Mutating an antibody Fv against peroxisome biogenesis protein 5-like

The target is peroxisome biogenesis protein 5-like from Mesangiospermae, possibly a single domain of it.

Target sequence: MALDLKPNYVRAWANMGISYANQGMHEDSIRYYVRALAMNPKADNAWQYLRISLSCASRNDMFEACDSRNIDVLQKEFPL

Starting Fv, numbered sequentially along its heavy (H:) and light (L:) chains: VH: QVQLKQSGPGLVQPSQSLSITCTVSGFSLDDARIHWVRQSPGKGLEWLGVIFVVGSTGYNTPFTSRLSINKDNSKSQVFFKMNSLQSNDTAIYYCARGDEEHRPVFAYWGQGTLVTVSA VL: DILLTQSPVILSVSPGERVSFSCRASQSINRSLHWYQQRTNGSPRLLIKYASELESGIPSRFSGSGSGTDFTLSINSVESEDIADYYCQQSSQYPLTFGAGTKLELK

This is the structural model for those sequences.
Amino acid sequence: MALDLKPNYVRAWANMGISYANQGMHEDSIRYYVRALAMNPKADNAWQYLRISLSCASRNDMFEACDSRNIDVLQKEFPL
Amino acid sequence: QVQLKQSGPGLVQPSQSLSITCTVSGFSLDDARIHWVRQSPGKGLEWLGVIFVVGSTGYNTPFTSRLSINKDNSKSQVFFKMNSLQSNDTAIYYCARGDEEHRPVFAYWGQGTLVTVSA
Amino acid sequence: DILLTQSPVILSVSPGERVSFSCRASQSINRSLHWYQQRTNGSPRLLIKYASELESGIPSRFSGSGSGTDFTLSINSVESEDIADYYCQQSSQYPLTFGAGTKLELK
């Protein structure tokens, strides 16, 4: 319900992730993608951006969680 | 109040193993990453590795073959083990935690453990 | 790996003088640069996070600036308790890395 009322919040979180990633703040960018995906797990572009940021931050330990779309594991590791 | 307390100093023979226990209080290991950093006169501060919230680890490349970090969340303990020590591994070893938002900015440090590897 | 280069190696100043510490990153890390103080026999102490955010409990004579690759820590009026080593650290990506440090001495 809150996600349906807040579609702009999902886009805003994803845009913050993009902004941090473009600035070279790779570890910080991941948290914002994870927040957006927790709100809308079907945002395919945000999954792709998350995978890139995990690679840039050298968080290879999280590739399987990202590739399997395990949002619960991701939220545990990258809380806001 | 956040605290990280490390097991005491050690004298280690060459090629032996180093074990340090970091006991934490004031926070849960379910919610925090614990990093290990050492400091030597020749190399200054060196990040060695981390155990993440989910239990996975990251190790700095020179240490991947001989460093192992484990934890027991129920005991609030993190275990650092490094094998095959040589004289250039003589250093003060620290465990450290991130800031209040759990970012890898080291706001909290253990007291350090001086490890001397005999020549 | 991201290399952090600190300069100078040693700063010698008189009490009350302004001093600046330099840290340069081998690639852009924007504001993912943090500063630590370490006194003799002490653990590192976080001073500044994200280039310019003063950590709680740190005196206001400390400030930080910079973005991208060039970063500065400043003390606007050095006091005797500021005698220490100063280190920068990046958190953009793993492995996390530190600069080699700058030693602050009083004349």
């Amino acid at each position: 319900m809150a996600l349906d009322l807040k579609p702009n919040y999902v886009r805003a979180w994803a845009n913050m992730g993009i902004s941090y990633a473009n600035q070279g703040m790779h570890e910080d960018s991941i948290r914002y993608y994870v927040r957006a995906l927790a709100m809308n797990p079907k945002a395919d572009n945000a999954w792709q951006y998350l995978r890139i940021s995990l690679s840039c931050a050298s968080r290879n330990d999280m590739f399987e969680a990202c590739d399997s779309r395990n949002i619960d594991v991701l939220q545990k590791e990258f809380p806001l | 109040q956040v605290q990280l307390k490390q097991s005491g100093p050690g004298l280690v023979q060459p090629s032996q193993s180093l074990s340090i226990t970091c006991t934490v209080s004031g926070f849960s290991l379910d919610d925090a990453r614990i990093h290990w950093v050492r400091q030597s006169p020749g190399k200054g501060l060196e990040w060695l590795g981390v155990i993440f919230v989910v239990g996975s680890t990251g190790y700095n490349t020179p240490f991947t073959s001989r460093l192992s970090i484990n934890k027991d969340n129920s005991k609030s303990q993190v275990f650092f083990k490094m094998n095959s020590l040589q004289s250039n591994d003589t250093a003060i070893y620290y465990c450290a935690r991130g800031d209040e938002e759990h970012r890898p900015v080291f706001a909290y440090w253990g007291q350090g453990t001086l490890v001397t590897v005999s020549a | 790996d991201i290399l952090l280069t600190q300069s100078p190696v040693i700063l010698s100043v008189s009490p009350g003088e302004r001093v600046s510490f330099s840290c340069r990153a081998s690639q852009s890390i924007n504001r993912s640069l943090h500063w630590y103080q370490q006194r003799t026999n002490g653990s590192p102490r976080l001073l500044i996070k994200y280039a310019s955010e003063l950590e709680s409990g740190i005196p206001s004579r400390f400030s930080g600036s910079g973005s991208g690759t060039d970063f500065t820590l400043s003390i606007n009026s050095v006091e005797s308790e500021d005698i220490a080593d100063y280190y920068c650290q990046q958190s953009s990506q793993y492995p996390l890395t530190f600069g080699a440090g700058t030693k602050l001495e009083l004349k």

All structures and binding effects here are model predictions, and experiments might show something different.

Trial 1 makes the H:R33Q change in CDR-H1, which seems to hurt predicted binding badly. In the parent, meaning the best design so far, H:R33 forms salt bridges with target E27 and E77 and a hydrogen bond to the E77 backbone, despite lying near the target's positive R31 and R59. The variant cannot be placed reliably on the target. A shorter, neutral glutamine probably cannot hold both acids.

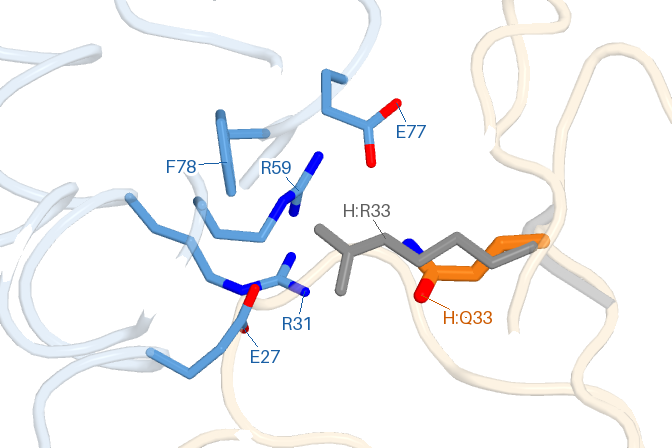
H:R33Q is overlaid on the parent's pose, with the old side chain gray, the new one orange, and target E27, R31, R59 and E77 blue. These views use one predicted model apiece and draw its polar contacts as dashes; some don't hold up in repeat predictions, and the text doesn't count them.

With H:V54A in trial 2, the predicted affinity for the target falls. This CDR-H2 valine rests against target K76 and E77. Alanine keeps the backbone hydrogen bond to E77 but gives up the packing, which suggests that valine's two methyl groups matter. Elsewhere, H:D31 gains a salt bridge to target K76, and H:E101 loses its backbone hydrogen bond to target R31.

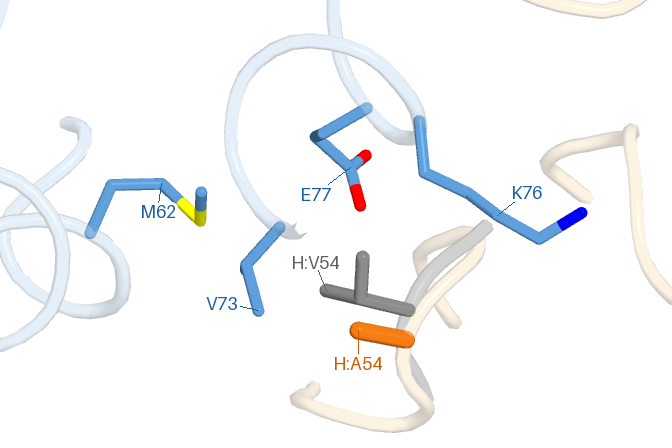
H:V54A is shown with target M62, V73, K76 and E77.

In trial 3, the H:V53K and L:S28T mutations severely compromise predicted affinity. In the parent, H:V53 of CDR-H2 lies against target K76 and hydrogen-bonds through its backbone to E77, while L:S28 of CDR-L1 only grazes target Q23 and G24. No dependable binding mode emerges for the variant. Repulsion between the new lysine and K76 is plausible, but the effects of the two mutations cannot be separated.

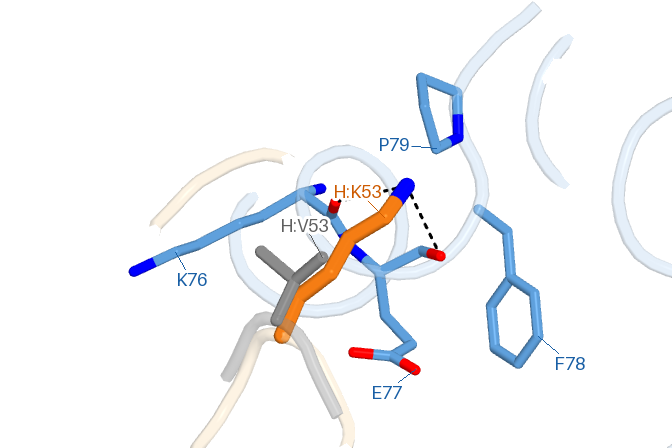
H:V53K is shown with target K76, E77, F78 and P79.

Once L:S28L is introduced in trial 4, binding is expected to increase relative to the parent. Serine brushes target Q23 and G24, whereas leucine makes no lasting contact, and nearby L:N30 stops packing against target M25. These contacts do not explain the gain. L:S28L is carried forward.

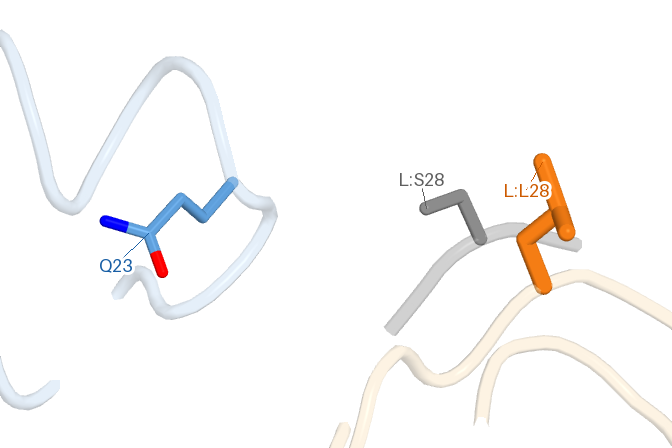
L:S28L is shown with target Q23.

In trial 5, the predicted affinity conferred by H:V53Y with H:R103L trails far behind that of the parent. H:V53 sits against target K76 and E77. H:R103, in CDR-H3, forms a salt bridge with target D28 and lies along target R31 despite their like charges. The variant has no trustworthy pose. Tyrosine may be too bulky and leucine cannot form the salt bridge, so either or both could be responsible.

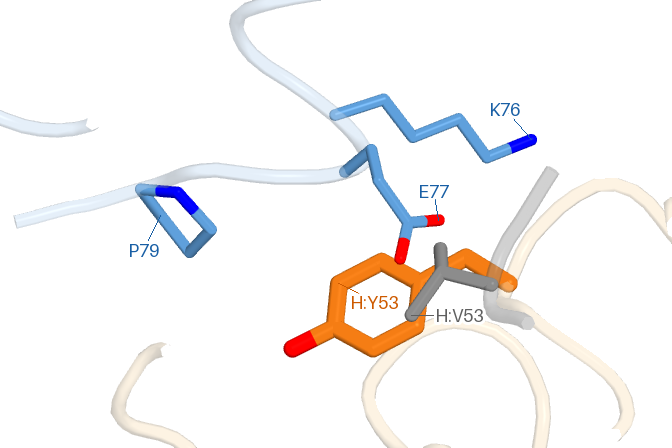
H:V53Y is overlaid on the parent's pose beside target K76, E77 and P79.

In terms of predicted binding, H:V53I in trial 6 is neither a gain nor a loss. Isoleucine preserves the packing against target K76 and E77 and the backbone hydrogen bond to E77, while L:N30 regains contact with target M25. The site apparently accepts a slightly larger beta-branched side chain without rewarding it. The parent keeps valine.

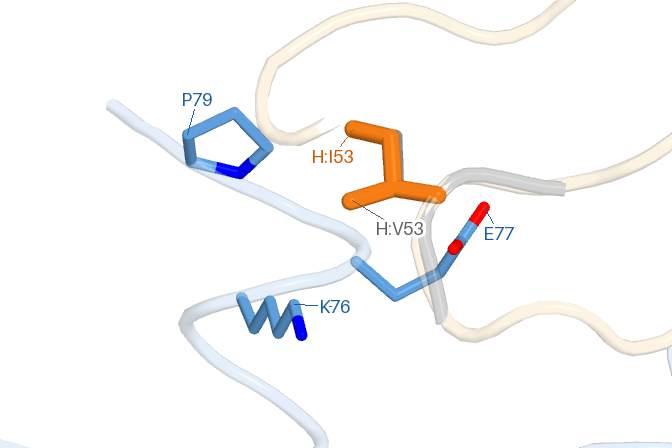
H:V53I is shown with target K76, E77 and P79.

Trial 7 makes the L:Y94W change in CDR-L3, which seems to do great harm to predicted binding. Tyrosine leans against target R59, but tryptophan loses that contact and only skims target E27. Aromatic rings often pack well against arginine, so the likely problem is that the larger indole does not fit in the same place.

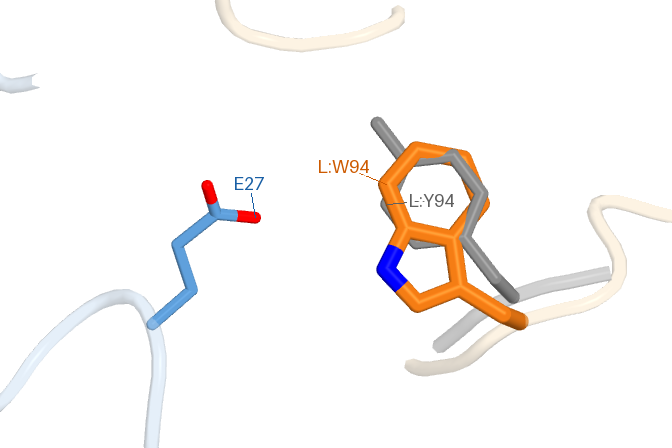
L:Y94W is shown near target E27, with the parent overlaid on the variant's pose.

With H:F52M in trial 8, the computed affinity falls sharply. The phenylalanine, in CDR-H2, presses against target R59, D61 and E77, joining separate stretches of the target sequence. With methionine, the binder's placement becomes uncertain. Both residues are hydrophobic, which suggests that the ring's flat, rigid shape is what this surface needs.

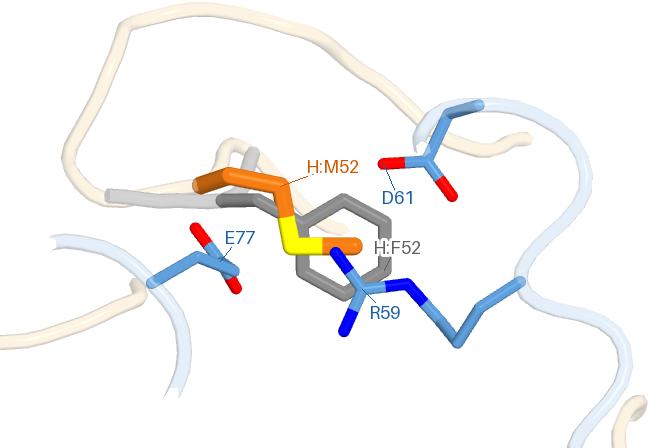
H:F52M is overlaid on the parent's pose beside target R59, D61 and E77.

In trial 9, the H:R103D mutation greatly compromises predicted affinity. Arginine pairs with target D28 while lying against target R31, so an acid could in principle trade one partner for the other. The model, however, finds no convincing complex. Aspartate may be repelled by D28, and it adds negative charge to a loop already carrying H:D99, H:E100 and H:E101.

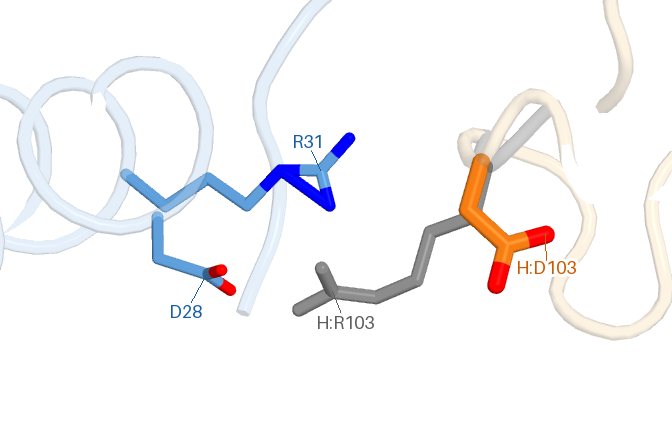
H:R103D is overlaid on the parent's pose beside target D28 and R31.

Once H:S56Y is introduced in trial 10, binding is expected to decrease steeply relative to the parent. This CDR-H2 serine fits against target D61 and hydrogen-bonds to it, whereas the variant yields no reliable pose. Tyrosine also has a hydroxyl, but holds it much farther from the backbone, on a ring that probably crowds the site.

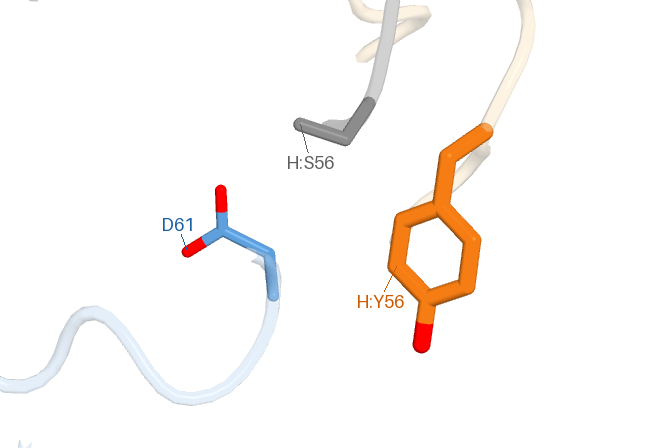
H:S56Y is shown with target D61.

In trial 11, the predicted affinity conferred by H:R103E falls far short of the parent's. The salt bridge to target D28 is no longer possible, and no well-defined complex shows glutamate pairing with target R31 instead. Since both acids fare alike, negative charge seems a likelier cause than side-chain length.

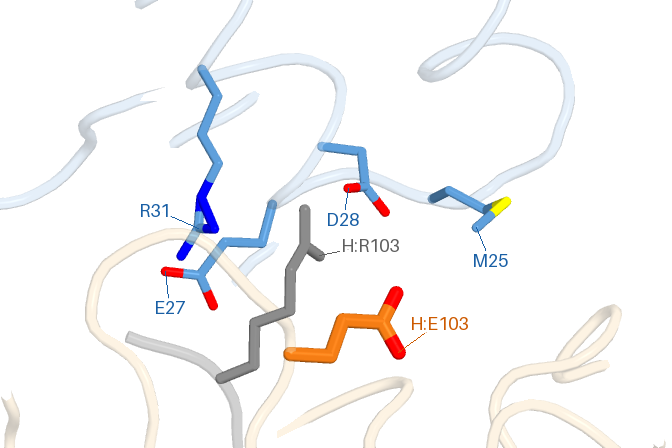
H:R103E is overlaid on the parent's pose beside target M25, E27, D28 and R31.

In terms of predicted binding, H:D99S with H:R103I in trial 12 is a large improvement over the parent. Neither aspartate nor serine at H:99 makes a persistent target contact. Isoleucine at H:103 gives up the salt bridge to target D28 and only brushes target R31. Meanwhile, CDR-L1 engages more closely: L:L28 packs against target Q23, and L:N30 gains a hydrogen bond to Q23 and packing against target M25.

The salt bridge is therefore dispensable in this setting. One interpretation is that removing arginine relieves repulsion from R31, while removing aspartate preserves the loop's net charge. Every earlier replacement of H:R103, including leucine, leaves the loop more negative. Neither mutation is tested alone, so the credit belongs to the pair, and both are carried forward.

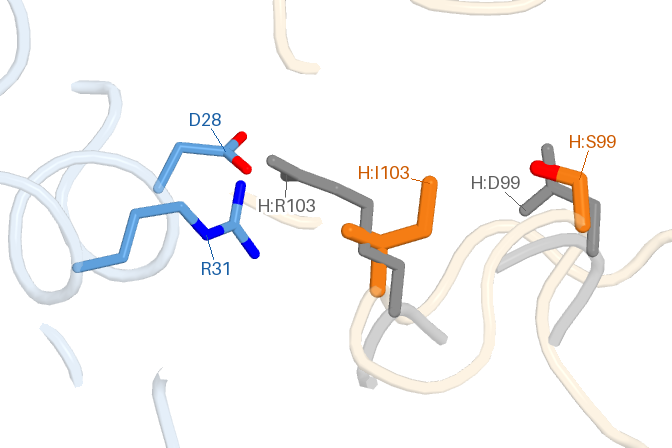
H:D99S and H:R103I are shown with target D28 and R31.

Trial 13 makes the H:P104N change in CDR-H3, which seems to weaken predicted binding greatly. Proline scarcely reaches target E27, whereas asparagine hydrogen-bonds to it, and the binder shifts on the target. L:Y94 also gains a hydrogen bond to E27, and target R31 picks up packing from H:I103 and a hydrogen bond from the H:E101 backbone.

In exchange, H:R33 loses its hydrogen bond to the target E77 backbone, H:F52 leaves target D61, and H:H102 leaves target P79. Proline may hold the loop in a shape that supports these contacts, and the new bonds apparently do not make up for them.

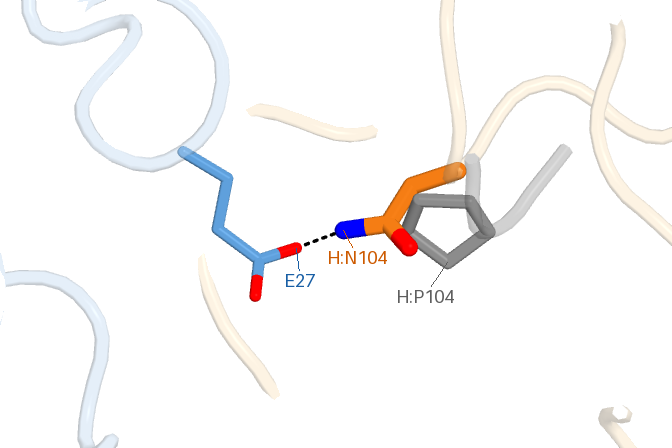
H:P104N is shown with target E27.

With L:N30G in trial 14, the modelled affinity rises. Asparagine packs against target Q23 and M25 and hydrogen-bonds to Q23 through both side chain and backbone. Glycine retains only the bond between the backbones, and L:L28 also loses its packing against Q23. Lost contacts do not account for a gain, although glycine may let CDR-L1 adopt a less strained conformation. L:N30G is carried forward.

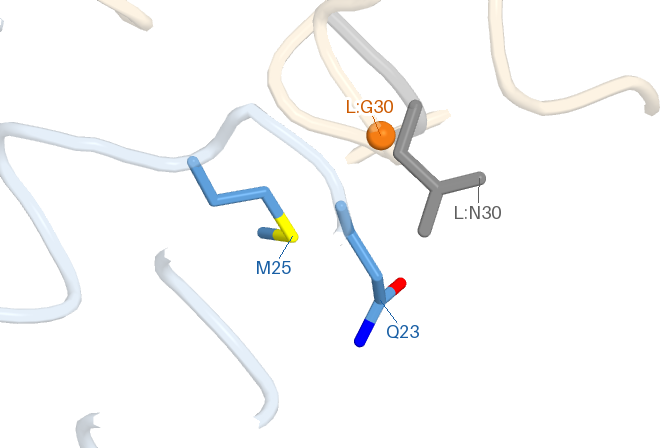
L:N30G is shown with target Q23 and M25.

In trial 15, the L:Q93R mutation leaves predicted affinity about where it was. The CDR-L3 glutamine rests on target A57. Arginine keeps that contact, packs against target C56, and hydrogen-bonds to the C56 backbone and to target S58. However, neighbouring L:S92 loses its backbone hydrogen bond with target H26. That loss, or the cost of ordering a long side chain, may cancel the gains. The parent keeps glutamine.

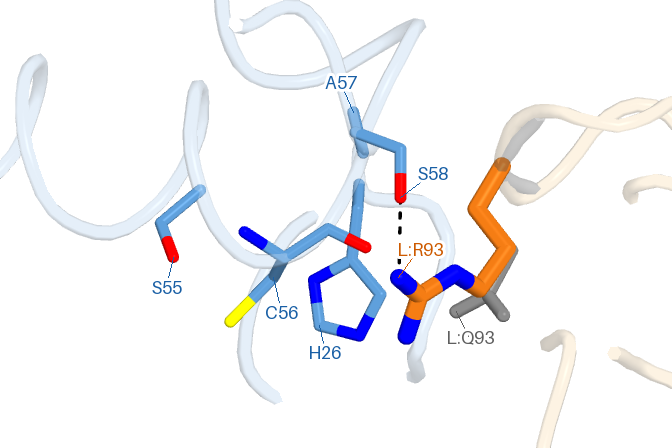
L:Q93R is shown with target H26, C56, A57 and S58.

Once H:H102R and L:S92D are introduced in trial 16, binding is expected to drop far below that of the parent. H:H102 in CDR-H3 lies against target P79. L:S92 in CDR-L3 hydrogen-bonds to the backbone of target G24 and pairs its own backbone with those of target H26 and E27. The variant cannot be positioned with confidence. Aspartate may be unwelcome near E27, and arginine may fit P79 less well than a ring does, but neither effect is isolated.

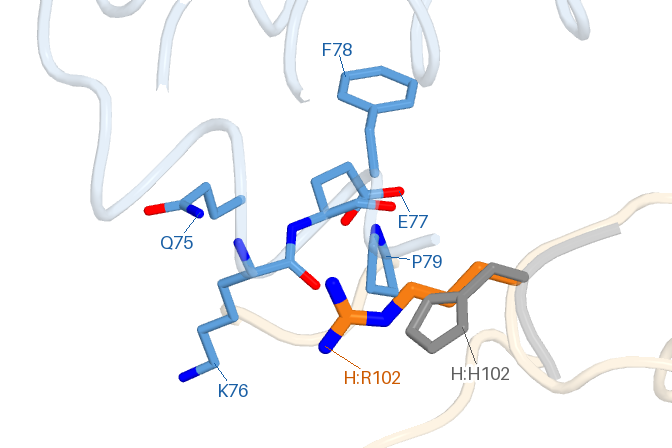
H:H102R is overlaid on the parent's pose beside target K76, E77, F78 and P79.

The best design comes from trial 14. It carries H:D99S, H:R103I, L:S28L and L:N30G, has a confidently modelled interface, and is predicted to bind far better than the starting Fv.

Final sequence: VH: QVQLKQSGPGLVQPSQSLSITCTVSGFSLDDARIHWVRQSPGKGLEWLGVIFVVGSTGYNTPFTSRLSINKDNSKSQVFFKMNSLQSNDTAIYYCARGSEEHIPVFAYWGQGTLVTVSA VL: DILLTQSPVILSVSPGERVSFSCRASQLIGRSLHWYQQRTNGSPRLLIKYASELESGIPSRFSGSGSGTDFTLSINSVESEDIADYYCQQSSQYPLTFGAGTKLELK

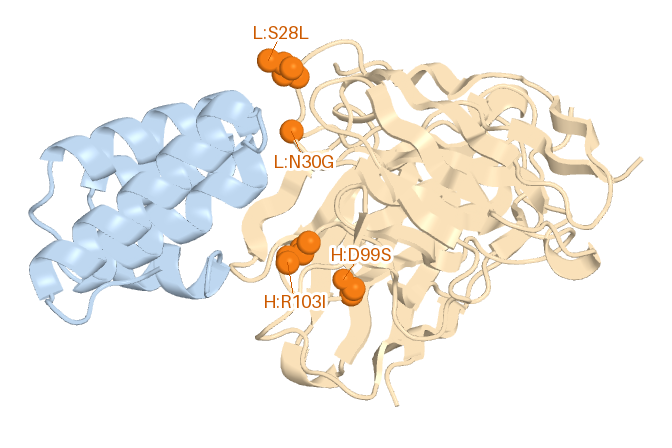
The final complex is shown with the target pale blue, the binder pale orange, and side chains that differ from the start as orange spheres.

Against this target, the predictions favor arginine at H:33 to bridge target E27 and E77, and phenylalanine at H:52 to cover target R59, D61 and E77. They favor compact, branched hydrophobic residues against target K76 and E77, namely valine or isoleucine at H:53 and valine at H:54, and a small hydrogen-bonding residue at H:56 beside target D61. In the light chain, tyrosine is preferred to tryptophan at L:94 against target R59. The modelled interface also includes the hydrogen bonds of L:S92, H:H102 on target P79, and L:Y50 on target M25 and D28, although none of these positions is tested alone.

Around these contacts, the predictions favor serine at H:99 together with isoleucine at H:103, proline at H:104, leucine at L:28 and glycine at L:30. They disfavor an acid at H:103, a bulky ring at H:56, and new hydrogen bonds that come at the expense of the contacts made by H:R33 and H:F52.